# Redesigning a minibinder for a Photobacterium globin

The target is a globin from Photobacterium.

Target sequence: MDTQEVFNNSYQRCLRDPQFFYTFYDIFWQKDDKFRQMFANTDMSKQIKMLKLSIVMLMLSTTSKESRELFNNYAERHGPGGLNVAPLDFDIWLDSLLETVAQTDPLYNDNIDTAWRHCFANGLAMMKAACDAKTAHRPLYEI

Starting minibinder: MEDDEDDEDDEKELKIMKNVYKIILQLYEELSPDDDDDWKEFYEIVVEAYEAFEKAVKKKEEKIKER

Predicted complex (target, then binder):
């Protein structure tokens, strides 16, 4: 029914599993070895906090008018750094996240998959736009 | 697209905003300014989101109460 409510309920169920964020990185790193190498010297505790922050900021972009204003202010000040991945890899990042939801949420179905993707669509588009404004020297992942 | 009454949608939005606020608060409580230097940037971002969203929730509650 309400896409944001479907997403919020699914995320709360996923948060009950202490392995949810570890499972995401397992899946994401398996997509391409460059992702594992990119985080080779990064503490897992920091990586998980980065993922939690990314999810919160992306859901703010579509939850309500007030939430969108908060996200816009954040995006203007921090740019694309909120996800810590190149815009070309956002689709892989989101696919990896939804694979994780599918393994974690006992109620997972196509409605839940759609709700997560819909809730993140505006935030990902804005992060891509901010990256284009700053891309003169940003690193590509050397695919 | 056809939902043009803001007053009744405000209560639904408040419920959703409170759920999001709970998620932000959970992340805020996991952070500490004394953890290490790498976490200070994340702490500042989360504190900013927590404080701004708390104000947004209170503003929405006051709007509903005035109805």

All structures and binding effects described here are predicted by computation, not measured in a laboratory.

## Round 1: A56I

Problem: Ala56, in the binder's second helix, rests against the target's Glu66. What does the larger side chain of A56I do?

Solution: It is expected to help, and is carried forward. Ile56 still meets Glu66, while binder Ile16 and Ile24 pick up target Asp2 and Leu60. Isoleucine probably covers more of the carbon stem of Glu66 than alanine can.

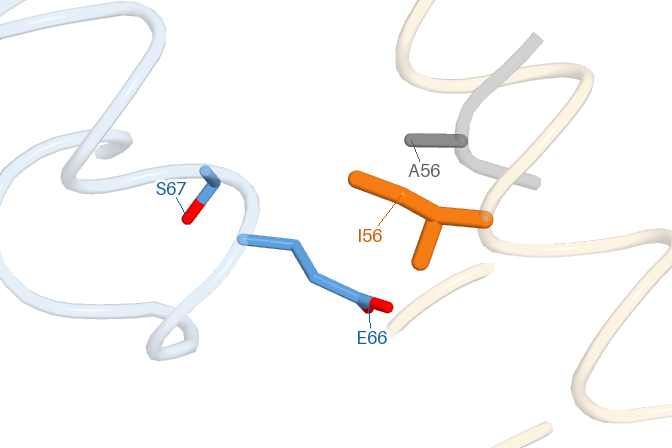
A56I beside target Glu66 and Ser67, with the old side chain gray, the new one orange and target residues blue. Throughout, dashed lines are the polar contacts of just the one model drawn; the description keeps to bonds found in a majority of the models.

## Round 2: I16G/L25N/F53L

Problem: Binder Ile16, in the first helix, touches target Asp2, Gln4 and Glu5, while Leu25 has no consistent partner. Phe53 meets target Leu60 and Ser67. How does I16G/L25N/F53L fare?

Solution: The modelled interaction gets stronger, and all three substitutions stay. Gly16 only grazes the target and Asn25 remains unengaged, but Leu53 sits against target Leu60 and Leu70. Leucine may fit this hydrophobic patch better than a rigid ring, though the credit cannot be divided.

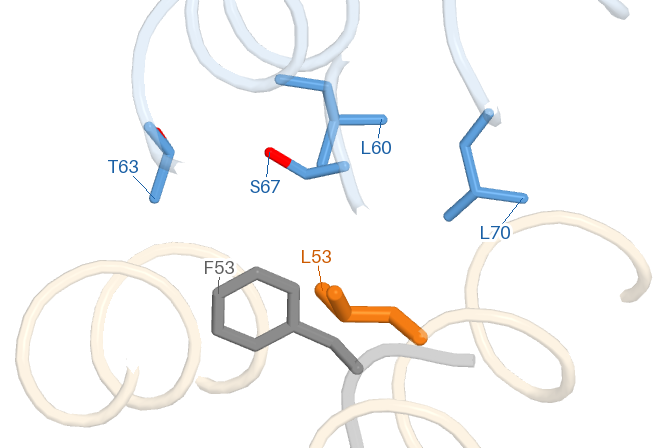
F53L with target Leu60, Thr63, Ser67 and Leu70.

## Round 3: E13D

Problem: Binder Glu13, in the first helix, touches target Ser64 and lies near the similarly negative Glu66. Does shortening it with E13D matter?

Solution: Predicted binding hardly moves, so Glu13 stays. Asp13 keeps both the Ser64 contact and the charge near Glu66, which probably makes the two acids interchangeable.

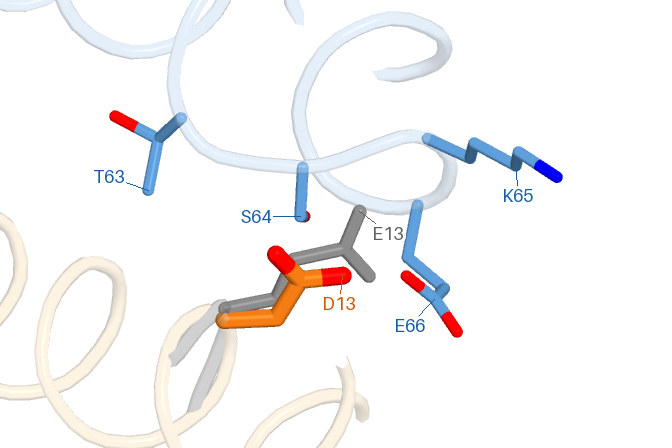
E13D beside target Thr63, Ser64, Lys65 and Glu66.

## Round 4: E13D/N19H/I56K

Problem: Binder Glu13 touches target Ser64, Asn19 hydrogen-bonds to target Asn8, and Ile56 lies against target Glu66 and Leu70. What comes of E13D/N19H/I56K?

Solution: The set is predicted to weaken binding sharply and is dropped. His19 keeps the hydrogen bond and adds target Gln12. Lys56 forms a salt bridge with Glu66 but loses Leu70, and the binder shifts position. Since E13D alone is neutral, suspicion falls on the other two; the new charge pair may be a poor trade for hydrophobic contact.

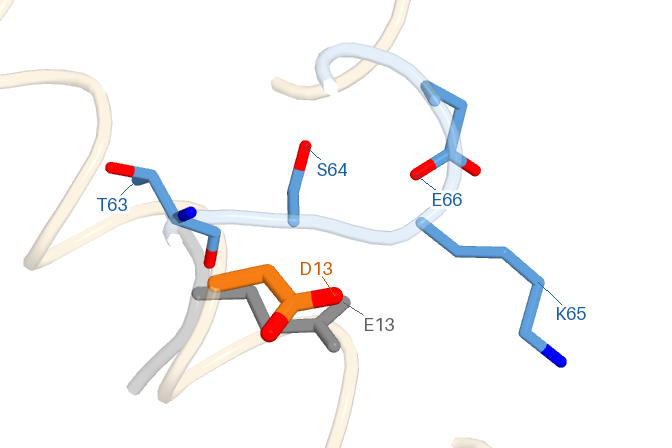
E13D with target Thr63, Ser64, Lys65 and Glu66.

## Round 5: E30D

Problem: Binder Glu30, at the end of the first helix, forms a salt bridge with target Lys52. What happens with the shorter acid of E30D?

Solution: The modelled interaction is about as strong as before, and Glu30 remains. Asp30 gives up the bridge but makes a backbone hydrogen bond to target Lys49. Either the bridge contributes little or the new contacts offset its loss.

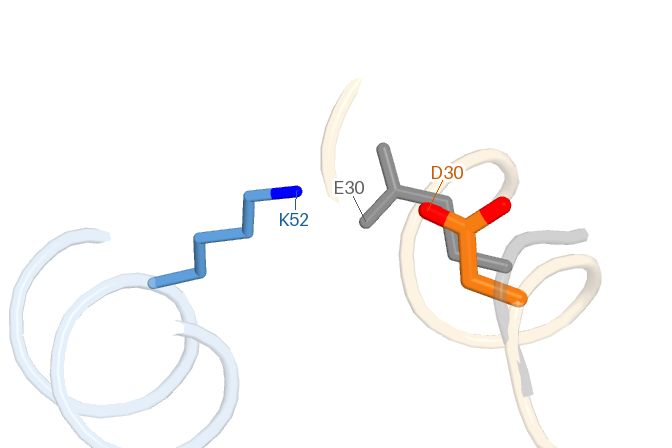
E30D next to target Lys52.

## Round 6: N19D

Problem: Binder Asn19, in the first helix, touches and hydrogen-bonds to target Asn8. How does the added charge of N19D affect things?

Solution: No real change is expected, so Asn19 stays. Asp19 preserves both interactions, probably because it has nearly the same shape and can still accept a hydrogen bond.

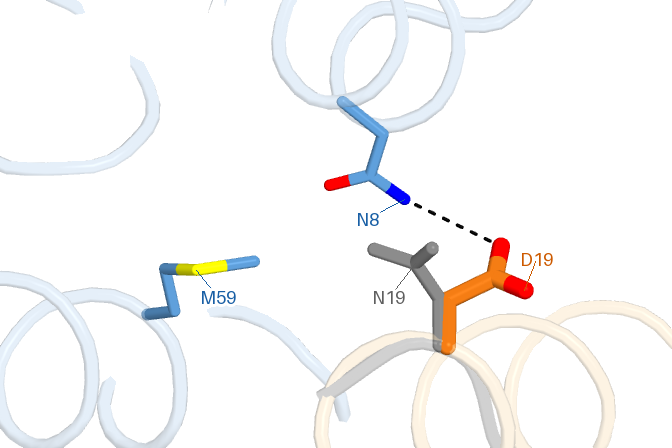
N19D with target Asn8 and Met59.

## Round 7: M17N/I24W/E30M

Problem: Along the binder's first helix, Met17 touches target Thr63, Ser64 and Ser67, Ile24 meets Val56, and Glu30 pairs with Lys52. Where does M17N/I24W/E30M lead?

Solution: This is expected to hurt badly and is discarded. The binder cannot be placed reliably, leaving no new contacts to interpret. Tryptophan could be too bulky beside Val56, or asparagine too short and polar to replace methionine, but both are guesses.

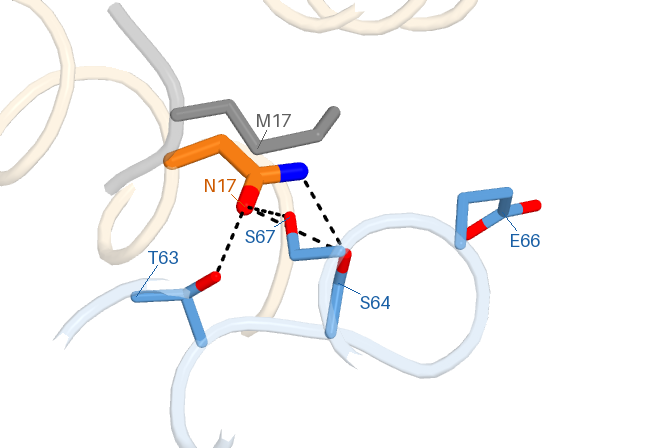
M17N with target Thr63, Ser64, Glu66 and Ser67.

## Round 8: V20I/D38E/K60R

Problem: Binder Val20 nestles among target Met59, Leu60 and Thr63. In the second helix, Asp38 grazes target Lys46 and Lys60 pairs with target Glu66. What does V20I/D38E/K60R do?

Solution: Predicted binding stays level, and the set is not adopted. Ile20 has the same neighbours, Glu38 still only brushes Lys46, and Arg60 keeps the salt bridge. Each substitution preserves the original chemistry, which likely explains the tie.

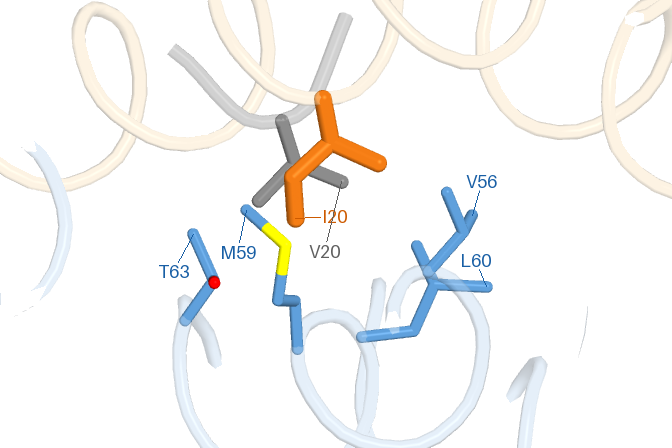
V20I among target Val56, Met59, Leu60 and Thr63.

## Round 9: G16S/D38N/F42M

Problem: Binder Gly16 skims target Gln4 and Thr63, Asp38 skims Lys46, and Phe42 lies against Lys49, Met50 and Leu53. How does G16S/D38N/F42M compare with the best design so far?

Solution: The modelled interaction gets weaker, so the set is dropped. All three new residues keep their predecessors' partners, although binder Lys60 stops resting against target Glu66. These contacts offer no clear explanation for the decline.

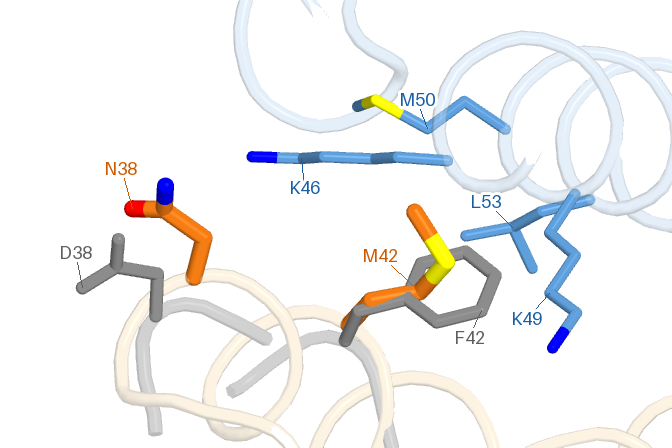
F42M and D38N with target Lys46, Lys49, Met50 and Leu53.

## Round 10: I45L/E48D/L53Y

Problem: In the binder's second helix, Ile45 touches target Leu53, Tyr74 and His78, and Glu48 forms a salt bridge with target Arg77. The binder's own Leu53 meets target Leu60 and Leu70. What follows from I45L/E48D/L53Y?

Solution: A large loss of binding is predicted, and none of these is kept. Leu45 loses target Leu53, and Asp48, apparently too short for Arg77, has no lasting partner. Tyr53 adds target Ser67 but may crowd the site, as binder Val20 loses target Leu60. Any of the three could contribute.

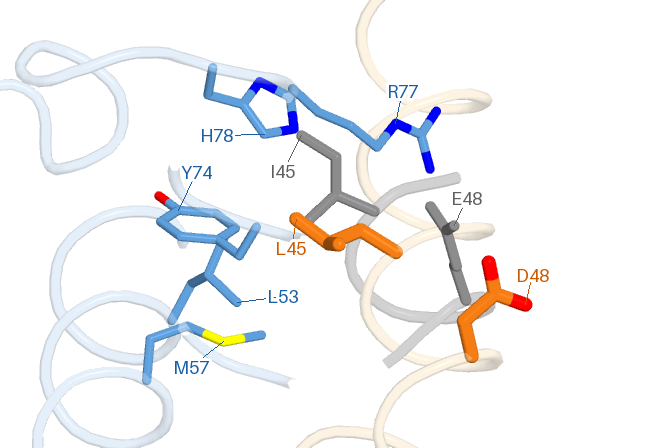
I45L and E48D with target Leu53, Met57, Tyr74, Arg77 and His78.

## Round 11: D38G

Problem: Binder Asp38, early in the second helix, makes only glancing contact with target Lys46. What if D38G removes its side chain?

Solution: This is expected to make little difference, and Asp38 stays. Gly38 has no regular contact with the target, suggesting that the acid contributes little here.

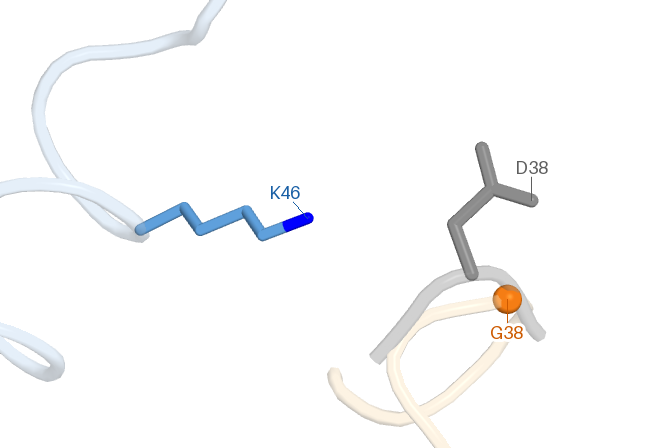
D38G near target Lys46.

## Round 12: E13S

Problem: Binder Glu13 leans on target Ser64, with its charge near that of Glu66. What does the small, neutral side chain of E13S bring?

Solution: It is predicted to weaken binding and is set aside. Ser13 only brushes Thr63, Ser64 and Glu66, and binder Lys60 no longer rests against Glu66. The Ser64 contact, which both acids provide, may be worth more than relief from charge repulsion.

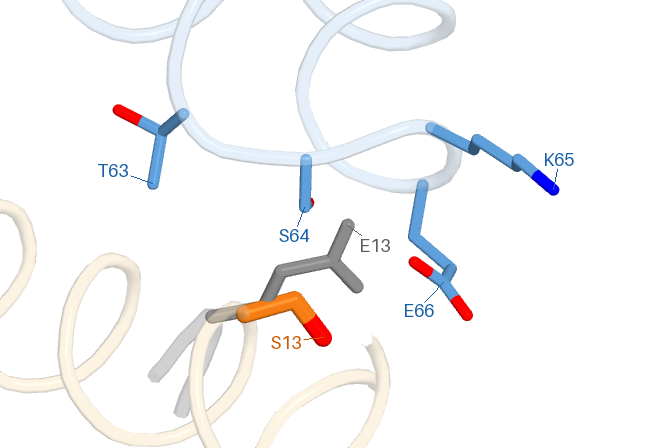
E13S beside target Thr63, Ser64, Lys65 and Glu66.

## Round 13: E13K/L31N/E48D

Problem: Binder Glu13 touches target Ser64, Leu31 in the loop between the helices touches target Lys49, and Glu48 pairs with target Arg77. How does E13K/L31N/E48D turn out?

Solution: The modelled interaction gets much weaker, and the set is dropped. Lys13 loses Ser64 without pairing with Glu66, and merely grazes Thr63. Asn31 keeps Lys49, but Asp48 again fails to bridge to Arg77. Both losses echo earlier rounds and are plausible causes, though neither is isolated.

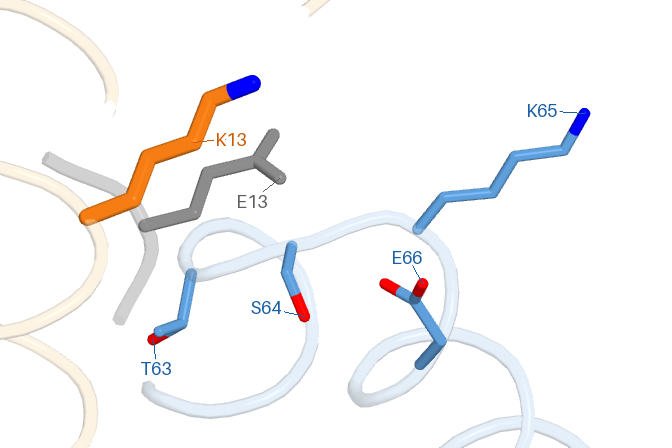
E13K with target Thr63, Ser64, Lys65 and Glu66.

## Round 14: A49I

Problem: Binder Ala49, midway along the second helix, only just reaches target Met57. What is the effect of A49I?

Solution: This substitution is predicted to strengthen binding and joins the best design so far. Ile49 settles against target Met57 and Leu70, although binder Ile45 loses target Leu53. The larger side chain probably fills hydrophobic space that alanine leaves empty.

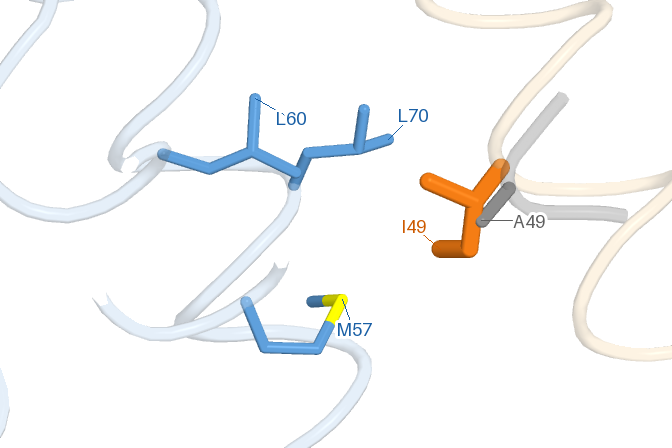
A49I with target Met57, Leu60 and Leu70.

## Round 15: I24T/F42L/I45T

Problem: Binder Ile24 touches target Val56, Phe42 meets target Lys49, Met50 and Leu53, and Ile45 meets Tyr74 and His78. What happens when I24T/F42L/I45T shrinks all three?

Solution: The combination is expected to help and is carried forward. Thr24 only skims Val56, Leu42 keeps the same partners, and Thr45 trades His78 for target Leu53. Binder Glu30 also gains a salt bridge with target Lys49. Smaller side chains may let the helices seat better, but no single substitution can claim the gain.

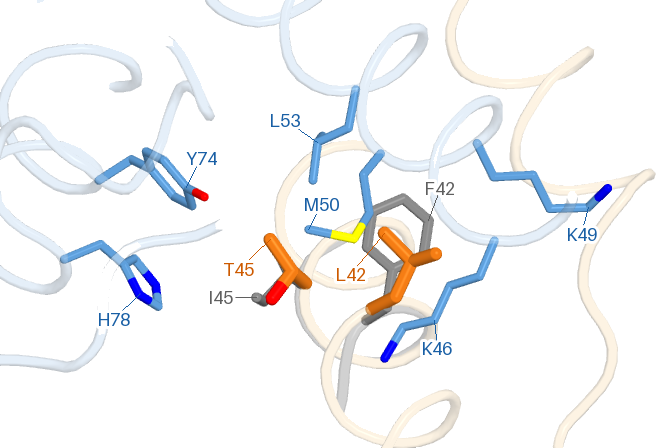
F42L and I45T with target Lys46, Lys49, Met50, Leu53, Tyr74 and His78.

## Round 16: M17L

Problem: Binder Met17, in the first helix, lies against target Thr63 and Ser64. Does the branched side chain of M17L change anything?

Solution: Binding is predicted to be much the same, so Met17 remains. Leu17 touches the same residues, and although some contacts elsewhere lapse, a similarly sized nonpolar side chain seems to serve equally well.

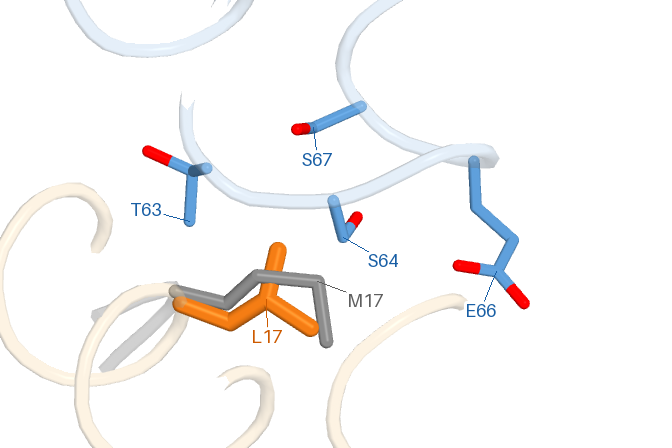
M17L beside target Thr63, Ser64, Glu66 and Ser67.

## Round 17: S32K

Problem: Ser32, in the binder's loop, has no persistent partner on the target. What does the positive charge of S32K do?

Solution: The modelled interaction is essentially unchanged, and Ser32 stays. Lys32 finds no partner either, so its charge probably sits too far away to matter.

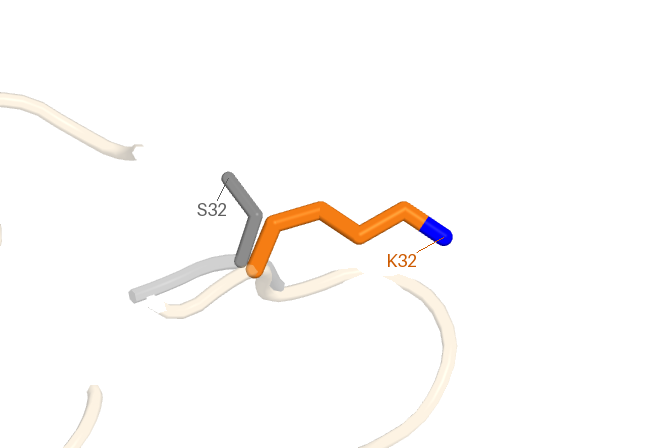
S32K, with no target residue close enough to be drawn.

## Round 18: M17L/D38G/W39E

Problem: Binder Met17 touches target Thr63 and Ser64, Asp38 now makes a backbone hydrogen bond to target Lys46, and Trp39 lies across Ser45, Lys46 and Lys49. How does M17L/D38G/W39E fare?

Solution: It is expected neither to help nor to hurt, and is not adopted. Leu17 and Gly38 preserve their predecessors' contacts. Glu39 gives up Ser45 and Lys46 but forms a salt bridge with Lys49, while binder Glu30 loses its own bridge to that lysine. The new charge pair may roughly offset these losses.

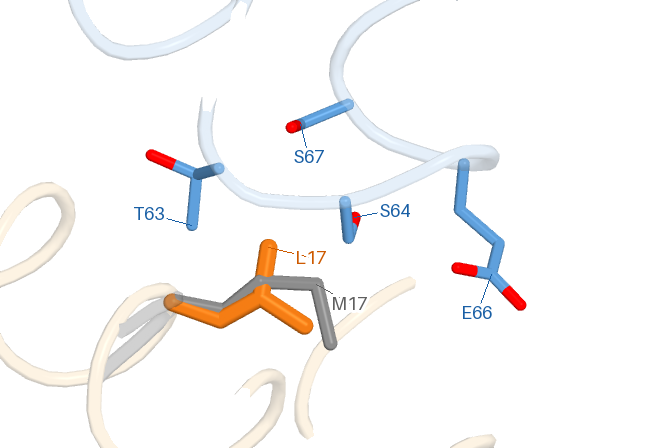
M17L with target Thr63, Ser64, Glu66 and Ser67.

## Round 19: G16A/E48Q/A52V

Problem: Binder Gly16 skims target Gln4 and Thr63, Glu48 pairs with target Arg77, and Ala52 touches target Leu70. What results from G16A/E48Q/A52V?

Solution: Predicted binding falls steeply, and the set is dropped. Ala16 and Val52 keep the same neighbours, but uncharged Gln48 loses the salt bridge and only brushes Leu70. That loss is a likely cause, although added bulk at the other positions could also contribute.

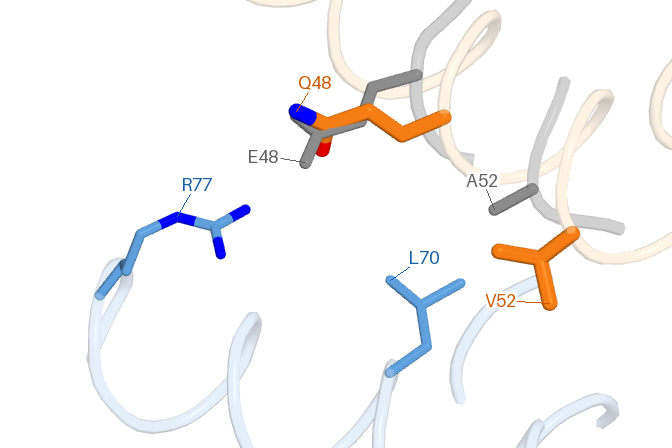
A52V and E48Q with target Leu70 and Arg77.

## The final design

The best design overall comes from round 15 and carries I16G/I24T/L25N/F42L/I45T/A49I/F53L/A56I. It is predicted to bind far more strongly than the starting minibinder, with a confidently modelled interface.

Final sequence: MEDDEDDEDDEKELKGMKNVYKITNQLYEELSPDDDDDWKELYETVVEIYEALEKIVKKKEEKIKER

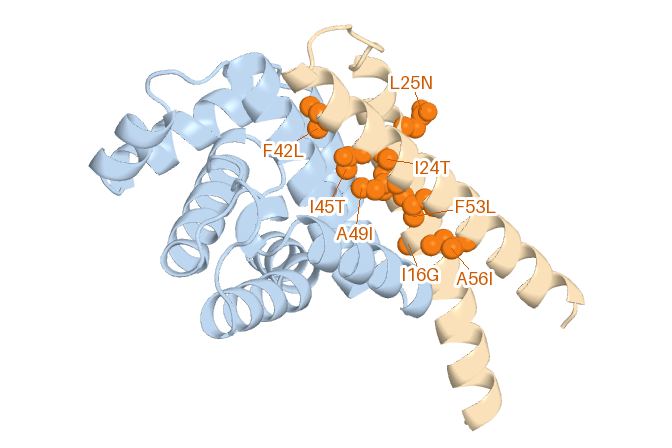
The final complex, with the target pale blue, the binder pale orange and side chains that differ from the start as orange spheres.

## What this target wants from a binder

The predictions favor medium-sized aliphatic side chains against the target's hydrophobic patch at Leu53, Met57, Met59, Leu60 and Leu70. The clearest evidence is for isoleucine at binder position 49, against Met57, and at 56, beside Glu66, since each is expected to help on its own. Binder Val20, Ile23, Leu27, Leu42, Val46 and Leu53 supply further nonpolar contact. The leucines at 42 and 53 and the threonines at 24 and 45 are supported only as parts of combinations.

Around this core, the predictions favor keeping binder Glu48 paired with target Arg77: every variant that replaces it fares far worse, though always alongside other substitutions. Binder position 13 suits glutamate or aspartate against target Ser64, position 17 methionine or leucine, and position 19 a hydrogen-bonding partner for target Asn8. Binder Lys15, Glu30 and Lys60 add salt bridges, while positions 32 and 38 appear tolerant.

The predictions argue against serine at binder position 13 and, less directly, against lysine at 13 or 56, tryptophan at 24 and tyrosine at 53. Above all, they favor side chains that fit the available space over new charge pairs bought at the expense of that fit.